Client: The site on my target, ATP synthase subunit delta from an unclassified gammaproteobacterium, is mostly helical, with greasy side chains lying among charged ones. How does a minibinder cover the first kind while keeping the second paired or solvated?

The target: MAQATAARPYAKAAFSIAQKTNQLREWARFLETARDLIQIRSVQEAIKNPMIPKVQKLDLLIDLLGEMSEPQKNFLMLLALYRRLFLFSDIAPIFDAYYREAKQIAAVLAVSAYPLSVEQEAQLKNALQRKLDKKIELSLRVDASILGGVILTVGDRVLDGSLKRRLMELHQQLRGK

The starting binder, 63 residues long: MSELLKKMAKLKREFAKSSNASDPERFEKIIEEFEEKYPDDPDARKFVKIFKRRIKAIKEASS

A model of the two together, with the target as the first chain:
Amino acid sequence: MAQATAARPYAKAAFSIAQKTNQLREWARFLETARDLIQIRSVQEAIKNPMIPKVQKLDLLIDLLGEMSEPQKNFLMLLALYRRLFLFSDIAPIFDAYYREAKQIAAVLAVSAYPLSVEQEAQLKNALQRKLDKKIELSLRVDASILGGVILTVGDRVLDGSLKRRLMELHQQLRGK
Amino acid sequence: MSELLKKMAKLKREFAKSSNASDPERFEKIIEEFEEKYPDDPDARKFVKIFKRRIKAIKEASS
């Protein structure tokens, strides 16, 4: 509990950077590898050994982690400077919890040529929720200039607006019971 | 610092430095040779698992 509390600021900082740079998967991998490395007994012994200079401990971890981004290297250096390298044991799972939470809510903008009925809106939201395995925040906009169908934007990514494909996917879910 | 740990760090430095980072099969063979030298060392097993996971990720990223 106390160790997990100390790790939360680091995990939140890592998550913020990873989210802003769209590198959540890369950061999750980096933190998982760091967690696994500090669980190796000989690595733990090297970290704890007062006869090994701090710079040498850092170089060892950089070598063992391999390729990393500059922000990831700075993150490692910060933990090493404050003698908090063992917090990776708690940072990694806290980061993963933020990552899973972010994936559970998807913001979707639906632009259609005609207003959707309340029933159509509910069906679209339910289909998106099943497809994306997330809770959906749906925003609706009408734009008569589009040729037809619904253009969906999920987060910062535009889904294919093909009328045929979207209708086939929705139709299949309704028929698949 | 233990001899095993020095060897582990050396292997990762070679992987990071080498243009052979684009040749994951070569490094897979190298890690297998390392594994054979330390067949019953639990630290070596953990390192091999981590390294193999990294190699697999590189293979999947290289189309």
């Amino acid at each position: 509990m106390a160790q997990a509390t100390a790790a939360r600021p680091y995990a939140k900082a890592a998550f913020s950077i990873a989210q802003k740079t769209n590198q959540l998967r890369e950061w999750a991998r980096f933190l998982e590898t760091a967690r696994d490395l500090i669980q190796i007994r000989s690595v733990q012994e090297a970290i704890k050994n007062p006869m090994i200079p701090k710079v040498q401990k850092l170089d060892l971890l950089i070598d063992l982690l391999g390729e990393m981004s500059e922000p990831q290297k700075n993150f490692l250096m910060l933990l090493a400077l404050y003698r908090r390298l063992f917090l990776f044991s708690d940072i990694a799972p806290i980061f993963d919890a933020y990552y899973r939470e972010a994936k559970q809510i998807a913001a979707v903008l639906a632009v259609s040529a005609y207003p959707l009925s309340v029933e159509q809106e509910a069906q679209l939201k339910n289909a998106l929720q099943r497809k994306l395995d997330k809770k959906i925040e749906l925003s609706l906009r009408v734009d008569a200039s589009i040729l037809g169908g619904v253009i969906l934007t999920v987060g910062d990514r535009v889904l294919d607006g093909s009328l045929k494909r979207r209708l086939m996917e929705l139709h299949q879910q309704l028929r698949g019971k | 610092m233990s001899e095993l740990l020095k060897k582990m760090a050396k292997l990762k430095r070679e992987f990071a430095k080498s243009s052979n980072a684009s040749d994951p099969e070569r490094f897979e063979k190298i890690i297998e040779e390392f594994e054979e030298k330390y067949p019953d060392d639990p630290d070596a097993r953990k390192f091999v698992k981590i390294f193999k996971r990294r190699i697999k990720a590189i293979k999947e990223a290289s189309s």

Consultant: It approaches mainly with its first and third helices, and we can weigh each change against the running best. Every structure and effect here comes from a prediction model, with no binding measurements behind it.

Client: What does A16T do, in the binder's first helix?

Consultant: It is predicted to leave binding about the same. Alanine has no steady contact, and threonine only grazes the target's loop at G66 and E67. The starting design remains the running best.

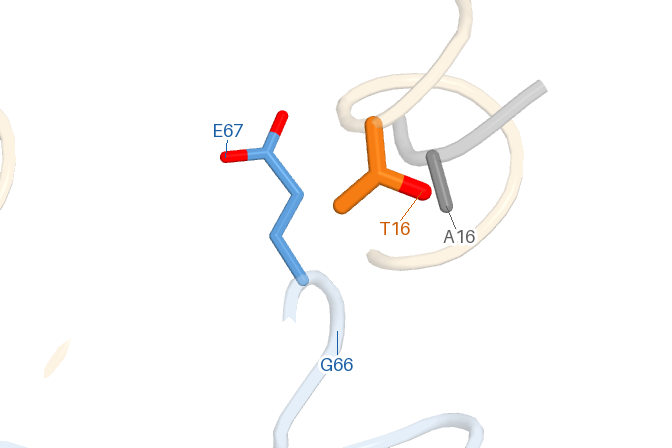
A16T beside target G66 and E67, with the old side chain gray, the new one orange and target residues blue. These views use one predicted model apiece and draw its polar contacts as dashes; the text counts only contacts that most of the models share.

Client: And A57Y, in the third helix?

Consultant: That is predicted to improve binding. Alanine hardly reaches target R29, whereas tyrosine lies against it and hydrogen bonds to target E32. A ring tipped with a hydroxyl plausibly suits this charged pair, offering a flat face to arginine and a donor to glutamate. Y57 joins the running best.

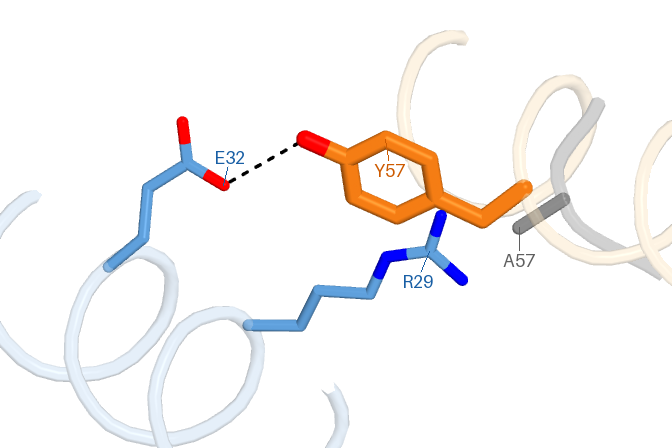
A57Y with target R29 and E32.

Client: What about A9K, in the first helix?

Consultant: The variant comes out behind in the prediction. Alanine sits lightly by target L60, D63 and L64; lysine presses against L60 and D63 and forms a salt bridge with the latter. But binder R13 loses its own bridge to D63, and binder L5 loses target V43. The lysine seems to displace existing contacts, so A9 stays.

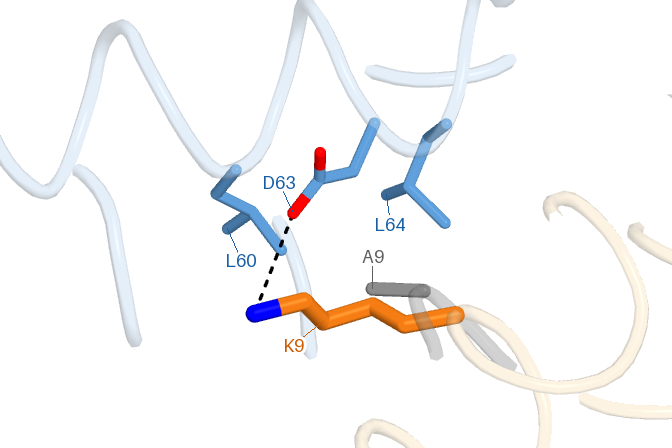
A9K with target L60, D63 and L64.

Client: Suppose A16T is made with Y57 in place?

Consultant: Now it is predicted to bind better, and T16 is carried forward. Neither alanine nor threonine holds a steady target contact in this comparison, so the contacts don't explain the gain. The same change can fare differently on a different background.

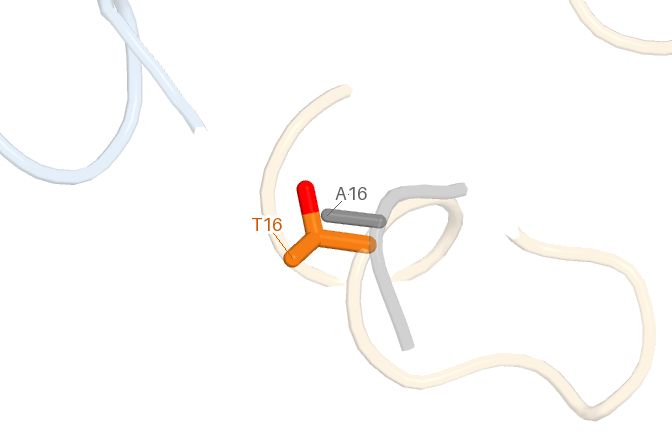
A16T, with no target residue near enough to draw.

Client: How does R13K fare, in the same helix?

Consultant: It is expected to reduce affinity sharply. Lysine keeps the salt bridge to target D63 but lacks arginine's close packing there, and binder F47 loses target V43, although new contacts appear elsewhere. Charge alone seems insufficient; arginine's broad, flat end may matter too.

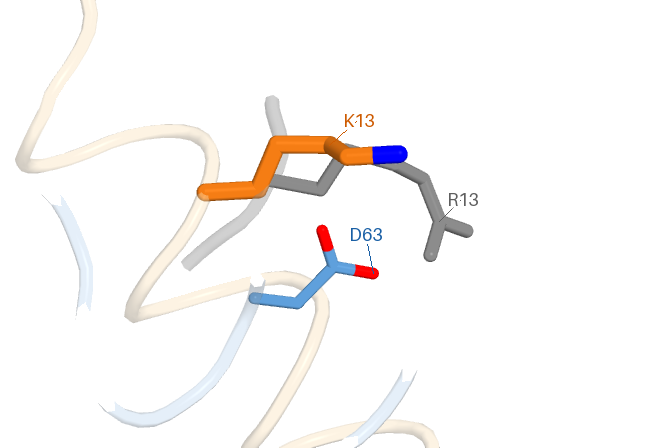
R13K with target D63.

Client: What happens with R54H, in the third helix?

Consultant: The prediction is essentially unchanged. Arginine only brushes target L65 and E67, and histidine makes no steady contact, so there is apparently little to lose. Binder A9 gains contact with target L64, but the running best stands.

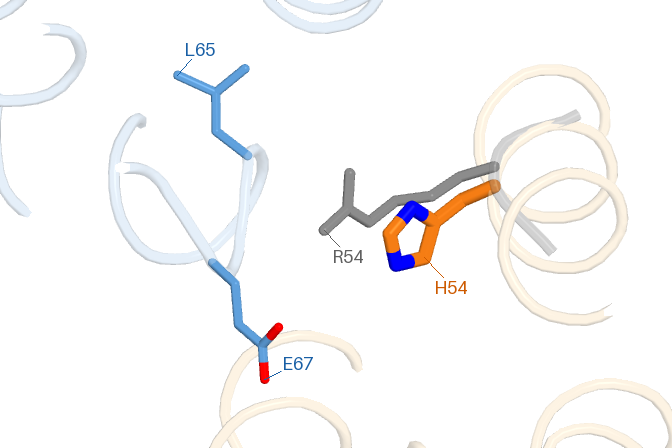
R54H with target L65 and E67.

Client: And E28D, in the second helix?

Consultant: It is predicted to bind much worse, though neither residue has a steady target contact. Elsewhere, binder R13 and F47 lose packing against target D63 and V43, while binder D43 gains contact with target R41. Aspartate favors helices less than glutamate does, so an indirect effect through the fold is possible, but that is a guess.

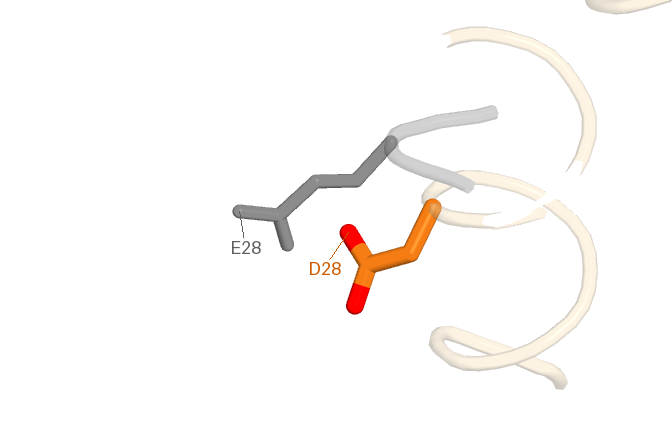
E28D, with the old binder laid onto the new pose and no target residue near enough to draw.

Client: What does K10R do, in the first helix?

Consultant: It is predicted to weaken binding, so K10 stays. Both side chains are positive and neither engages the target steadily. Binder A9 gains contact with target L64, which doesn't account for the decline.

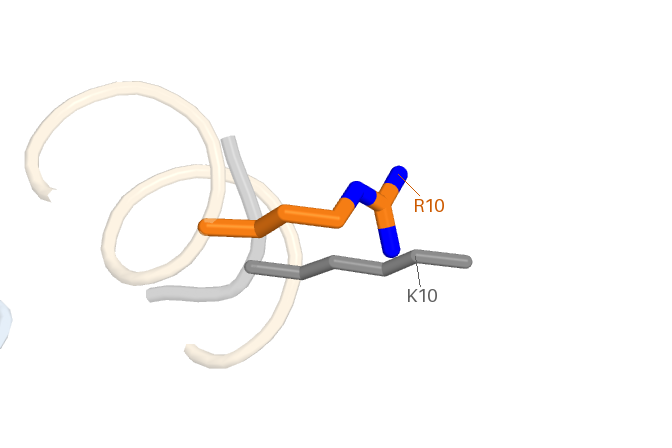
K10R, with no target residue close enough to show.

Client: How about Y57R, in the third helix?

Consultant: That falls far behind in the prediction. Arginine forms a salt bridge with target E32 in place of tyrosine's hydrogen bond and still lies against target R29, but this brings positive charges together. Repulsion probably outweighs the bridge, and binder F47 also loses target V43. The neutral tyrosine is kept.

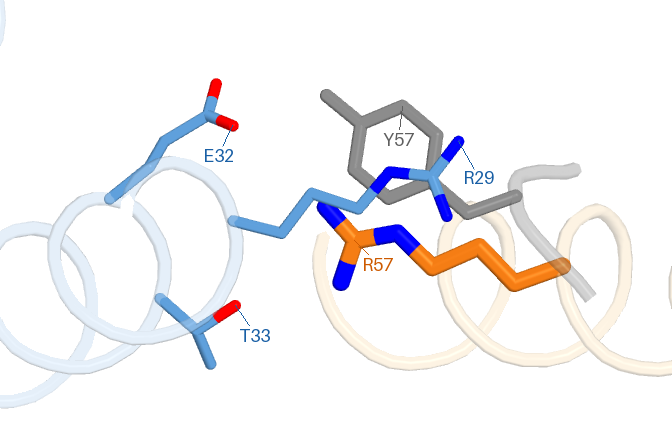
Y57R with target R29, E32 and T33.

Client: And R54Q, in that helix too?

Consultant: It is expected to enhance affinity. Where arginine only skimmed the surface, glutamine hydrogen bonds to the backbone of target L65. Binder K12 also gains backbone hydrogen bonds to target L64 and L65, and binder A9 meets L64. The amide seems to have a reach and geometry that arginine and histidine lack here. Q54 enters the running best.

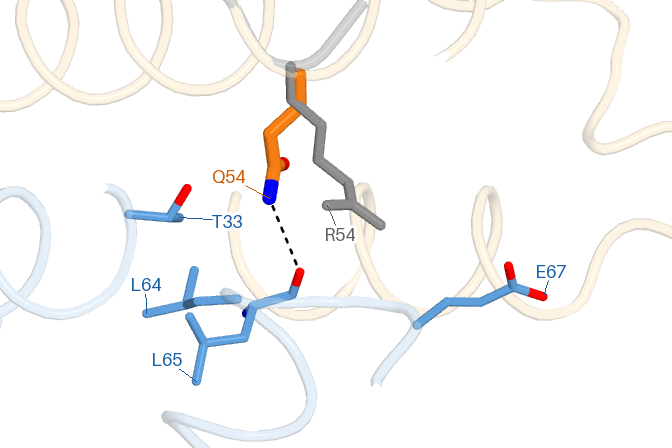
R54Q with target T33, L64, L65 and E67.

Client: What comes of I30A, in the second helix?

Consultant: Predicted binding hardly moves. Neither side chain has a steady target contact, which may be why trimming it is tolerated. The running best keeps isoleucine.

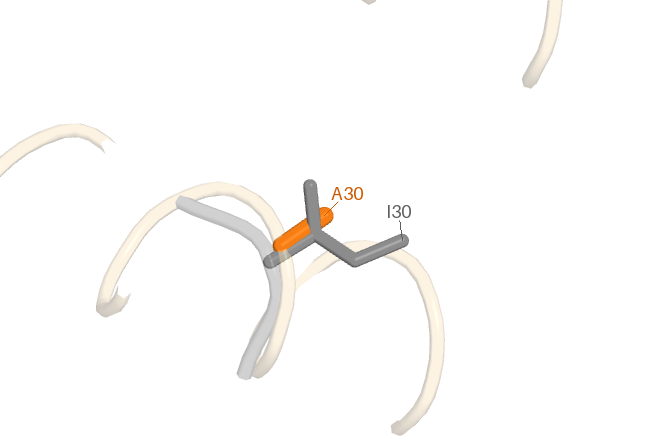
I30A, with no target residue within drawing range.

Client: And F47L, in the third helix?

Consultant: It comes out about level in the prediction, and F47 stays. Phenylalanine spans a hydrophobic patch of target L37, I40, V43 and L64, while leucine retains only I40. A smaller greasy residue is apparently adequate. That also cautions against blaming the earlier declines on F47's lost contact with V43 alone.

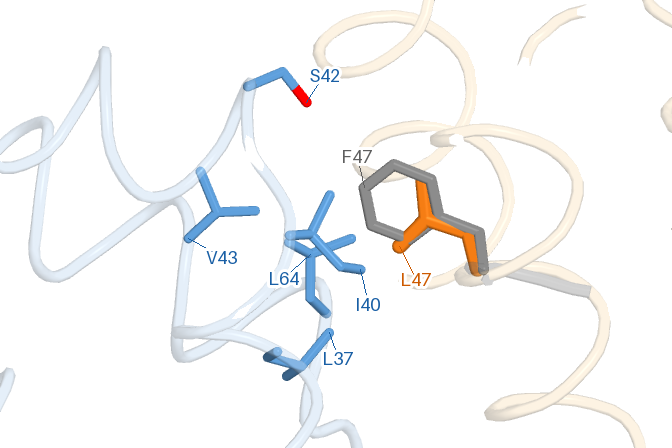
F47L with target L37, I40, S42, V43 and L64.

Client: What about D43Y, also in the binder's third helix?

Consultant: It is predicted to impair binding severely. Aspartate rests against target I40 and hydrogen bonds to both the side chain and backbone of target S42. With tyrosine, the model cannot place the binder reliably, so there are no new contacts to interpret. A large ring presumably cannot stand in for that compact acceptor.

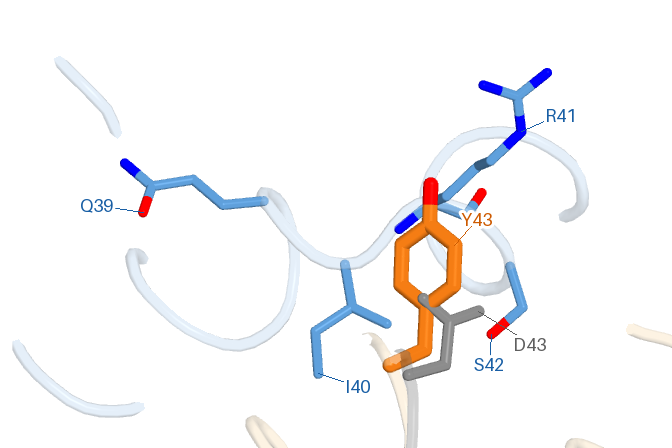
D43Y laid onto the earlier design's pose, with target Q39, I40, R41 and S42.

Client: How does S2N do, in the binder's opening loop?

Consultant: No real difference in binding is predicted. Asparagine settles against target S42, which serine only just reaches, while binder K12 loses its hydrogen bond to the backbone of target L65. These may offset each other, and S2 stays.

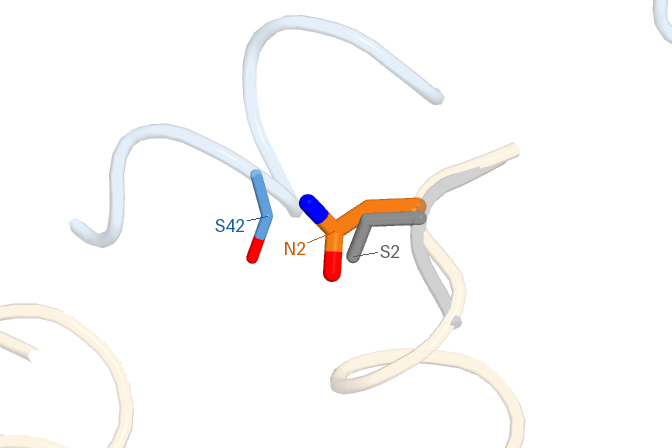
S2N with target S42.

Client: And R53Q, in the third helix?

Consultant: Affinity is expected to stay much the same. Arginine forms salt bridges with target E32 and D36; glutamine has no steady contact, and binder F51 loses target L64. Exposed salt bridges often barely repay the cost of shedding water, which could explain the tolerance. The running best retains R53.

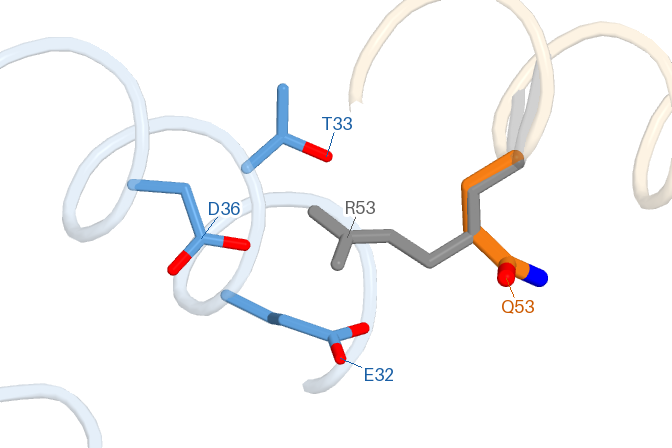
R53Q with target E32, T33 and D36.

Client: What does I50N do, a turn earlier?

Consultant: It is predicted to weaken binding greatly. Isoleucine lies against target D36 and L37, and asparagine keeps only L37. Binder K12 also loses contacts with target D63 and L65, and binder F51 with target L64. A polar amide probably pays to leave water for this largely greasy spot without finding a partner.

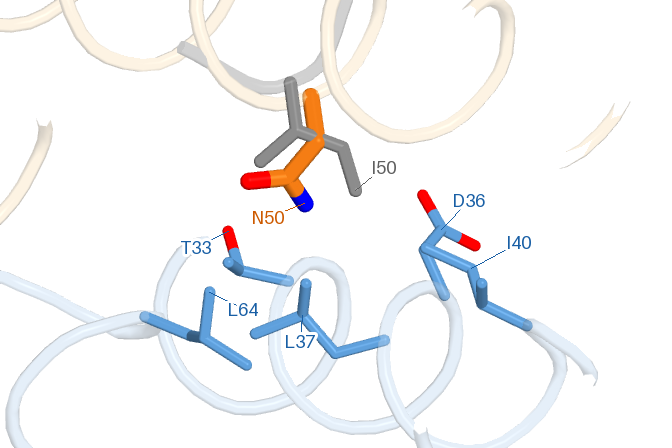
I50N with target T33, D36, L37, I40 and L64.

Client: And L5K, in the first helix?

Consultant: This variant is predicted to bind far worse. Leucine nestles among target S42, V43 and L60, whereas the lysine version yields no trustworthy arrangement of the complex. The likely trouble is a charge forced against hydrophobic side chains.

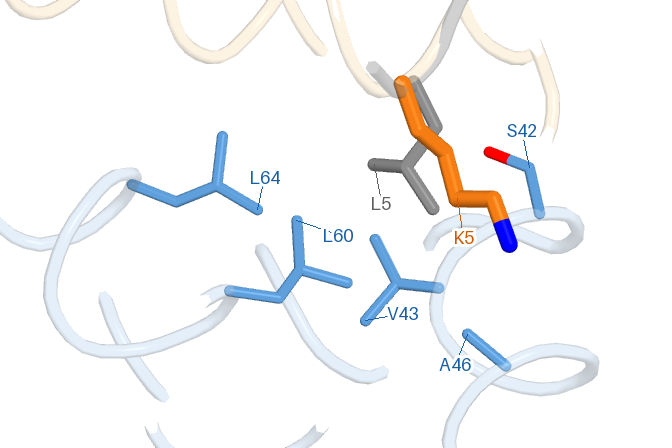
L5K with target S42, V43, A46, L60 and L64.

Client: How does D43F turn out in the binder?

Consultant: It is expected to reduce affinity by a wide margin. Phenylalanine leans on target R41, but the contact with target I40 and the hydrogen bonds to target S42 are gone. Together with the tyrosine result, this suggests that aromatic bulk is a poor trade for aspartate's hydrogen bonding.

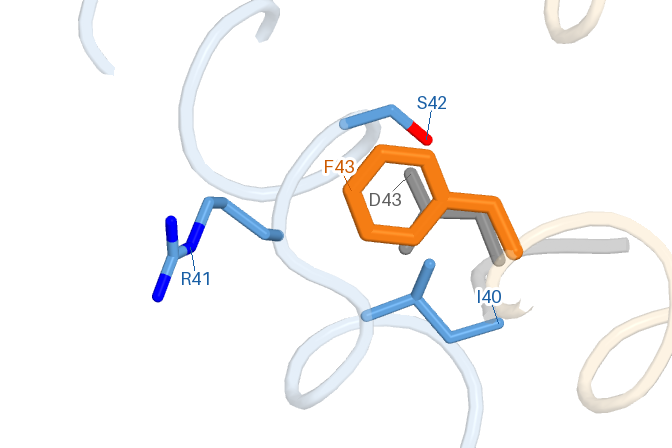
D43F with target I40, R41 and S42.

Client: What about M1F, at the binder's N-terminus?

Consultant: It comes out behind in the prediction. Methionine touches target L60, and phenylalanine extends that to A46, I52 and Q56. However, binder A9 and F51 both lose target L64. The ring may gain its grip at the edge by shifting the binder off the center, so M1 stays.

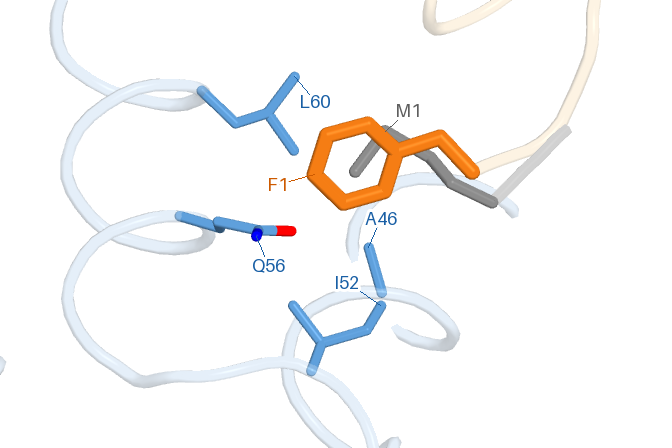
M1F with target A46, I52, Q56 and L60.

Client: Which design is best overall?

Consultant: The one carrying A57Y, A16T and R54Q. It is predicted to bind far better than the start, with a confidently modelled interface in which binder T16 does lie against target G66 and E67.

Its sequence: MSELLKKMAKLKREFTKSSNASDPERFEKIIEEFEEKYPDDPDARKFVKIFKRQIKYIKEASS

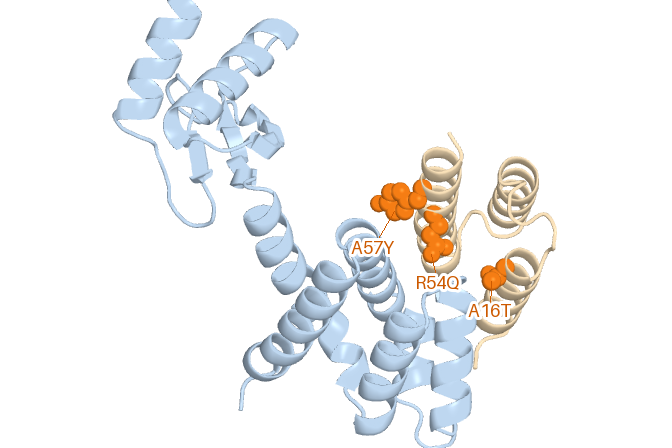
The final complex, with the target pale blue, the binder pale orange and side chains that differ from the start as orange spheres.

Client: So what does this target want from a binder?

Consultant: The predictions favor hydrophobic cover for its greasy center: binder L5 against target V43 and L60, binder I50 against target L37, and phenylalanine or leucine at binder position 47. Around that they favor well-fitted polar groups: binder D43 at target S42, binder R13 at target D63, binder Q54 at the target's L65 backbone, and binder Y57 across target R29 and E32. Threonine at binder position 16 helps once Y57 is present, for unclear reasons, while binder R53's salt bridges appear dispensable.

They disfavor, on the binder, lysine at 5 or asparagine at 50, aromatic rings at 43, a positive charge at 57 facing target R29, and added bulk at 1 or 9 that costs contacts elsewhere. Even conservative swaps deserve caution, since R13K, K10R and E28D are all predicted to impair binding.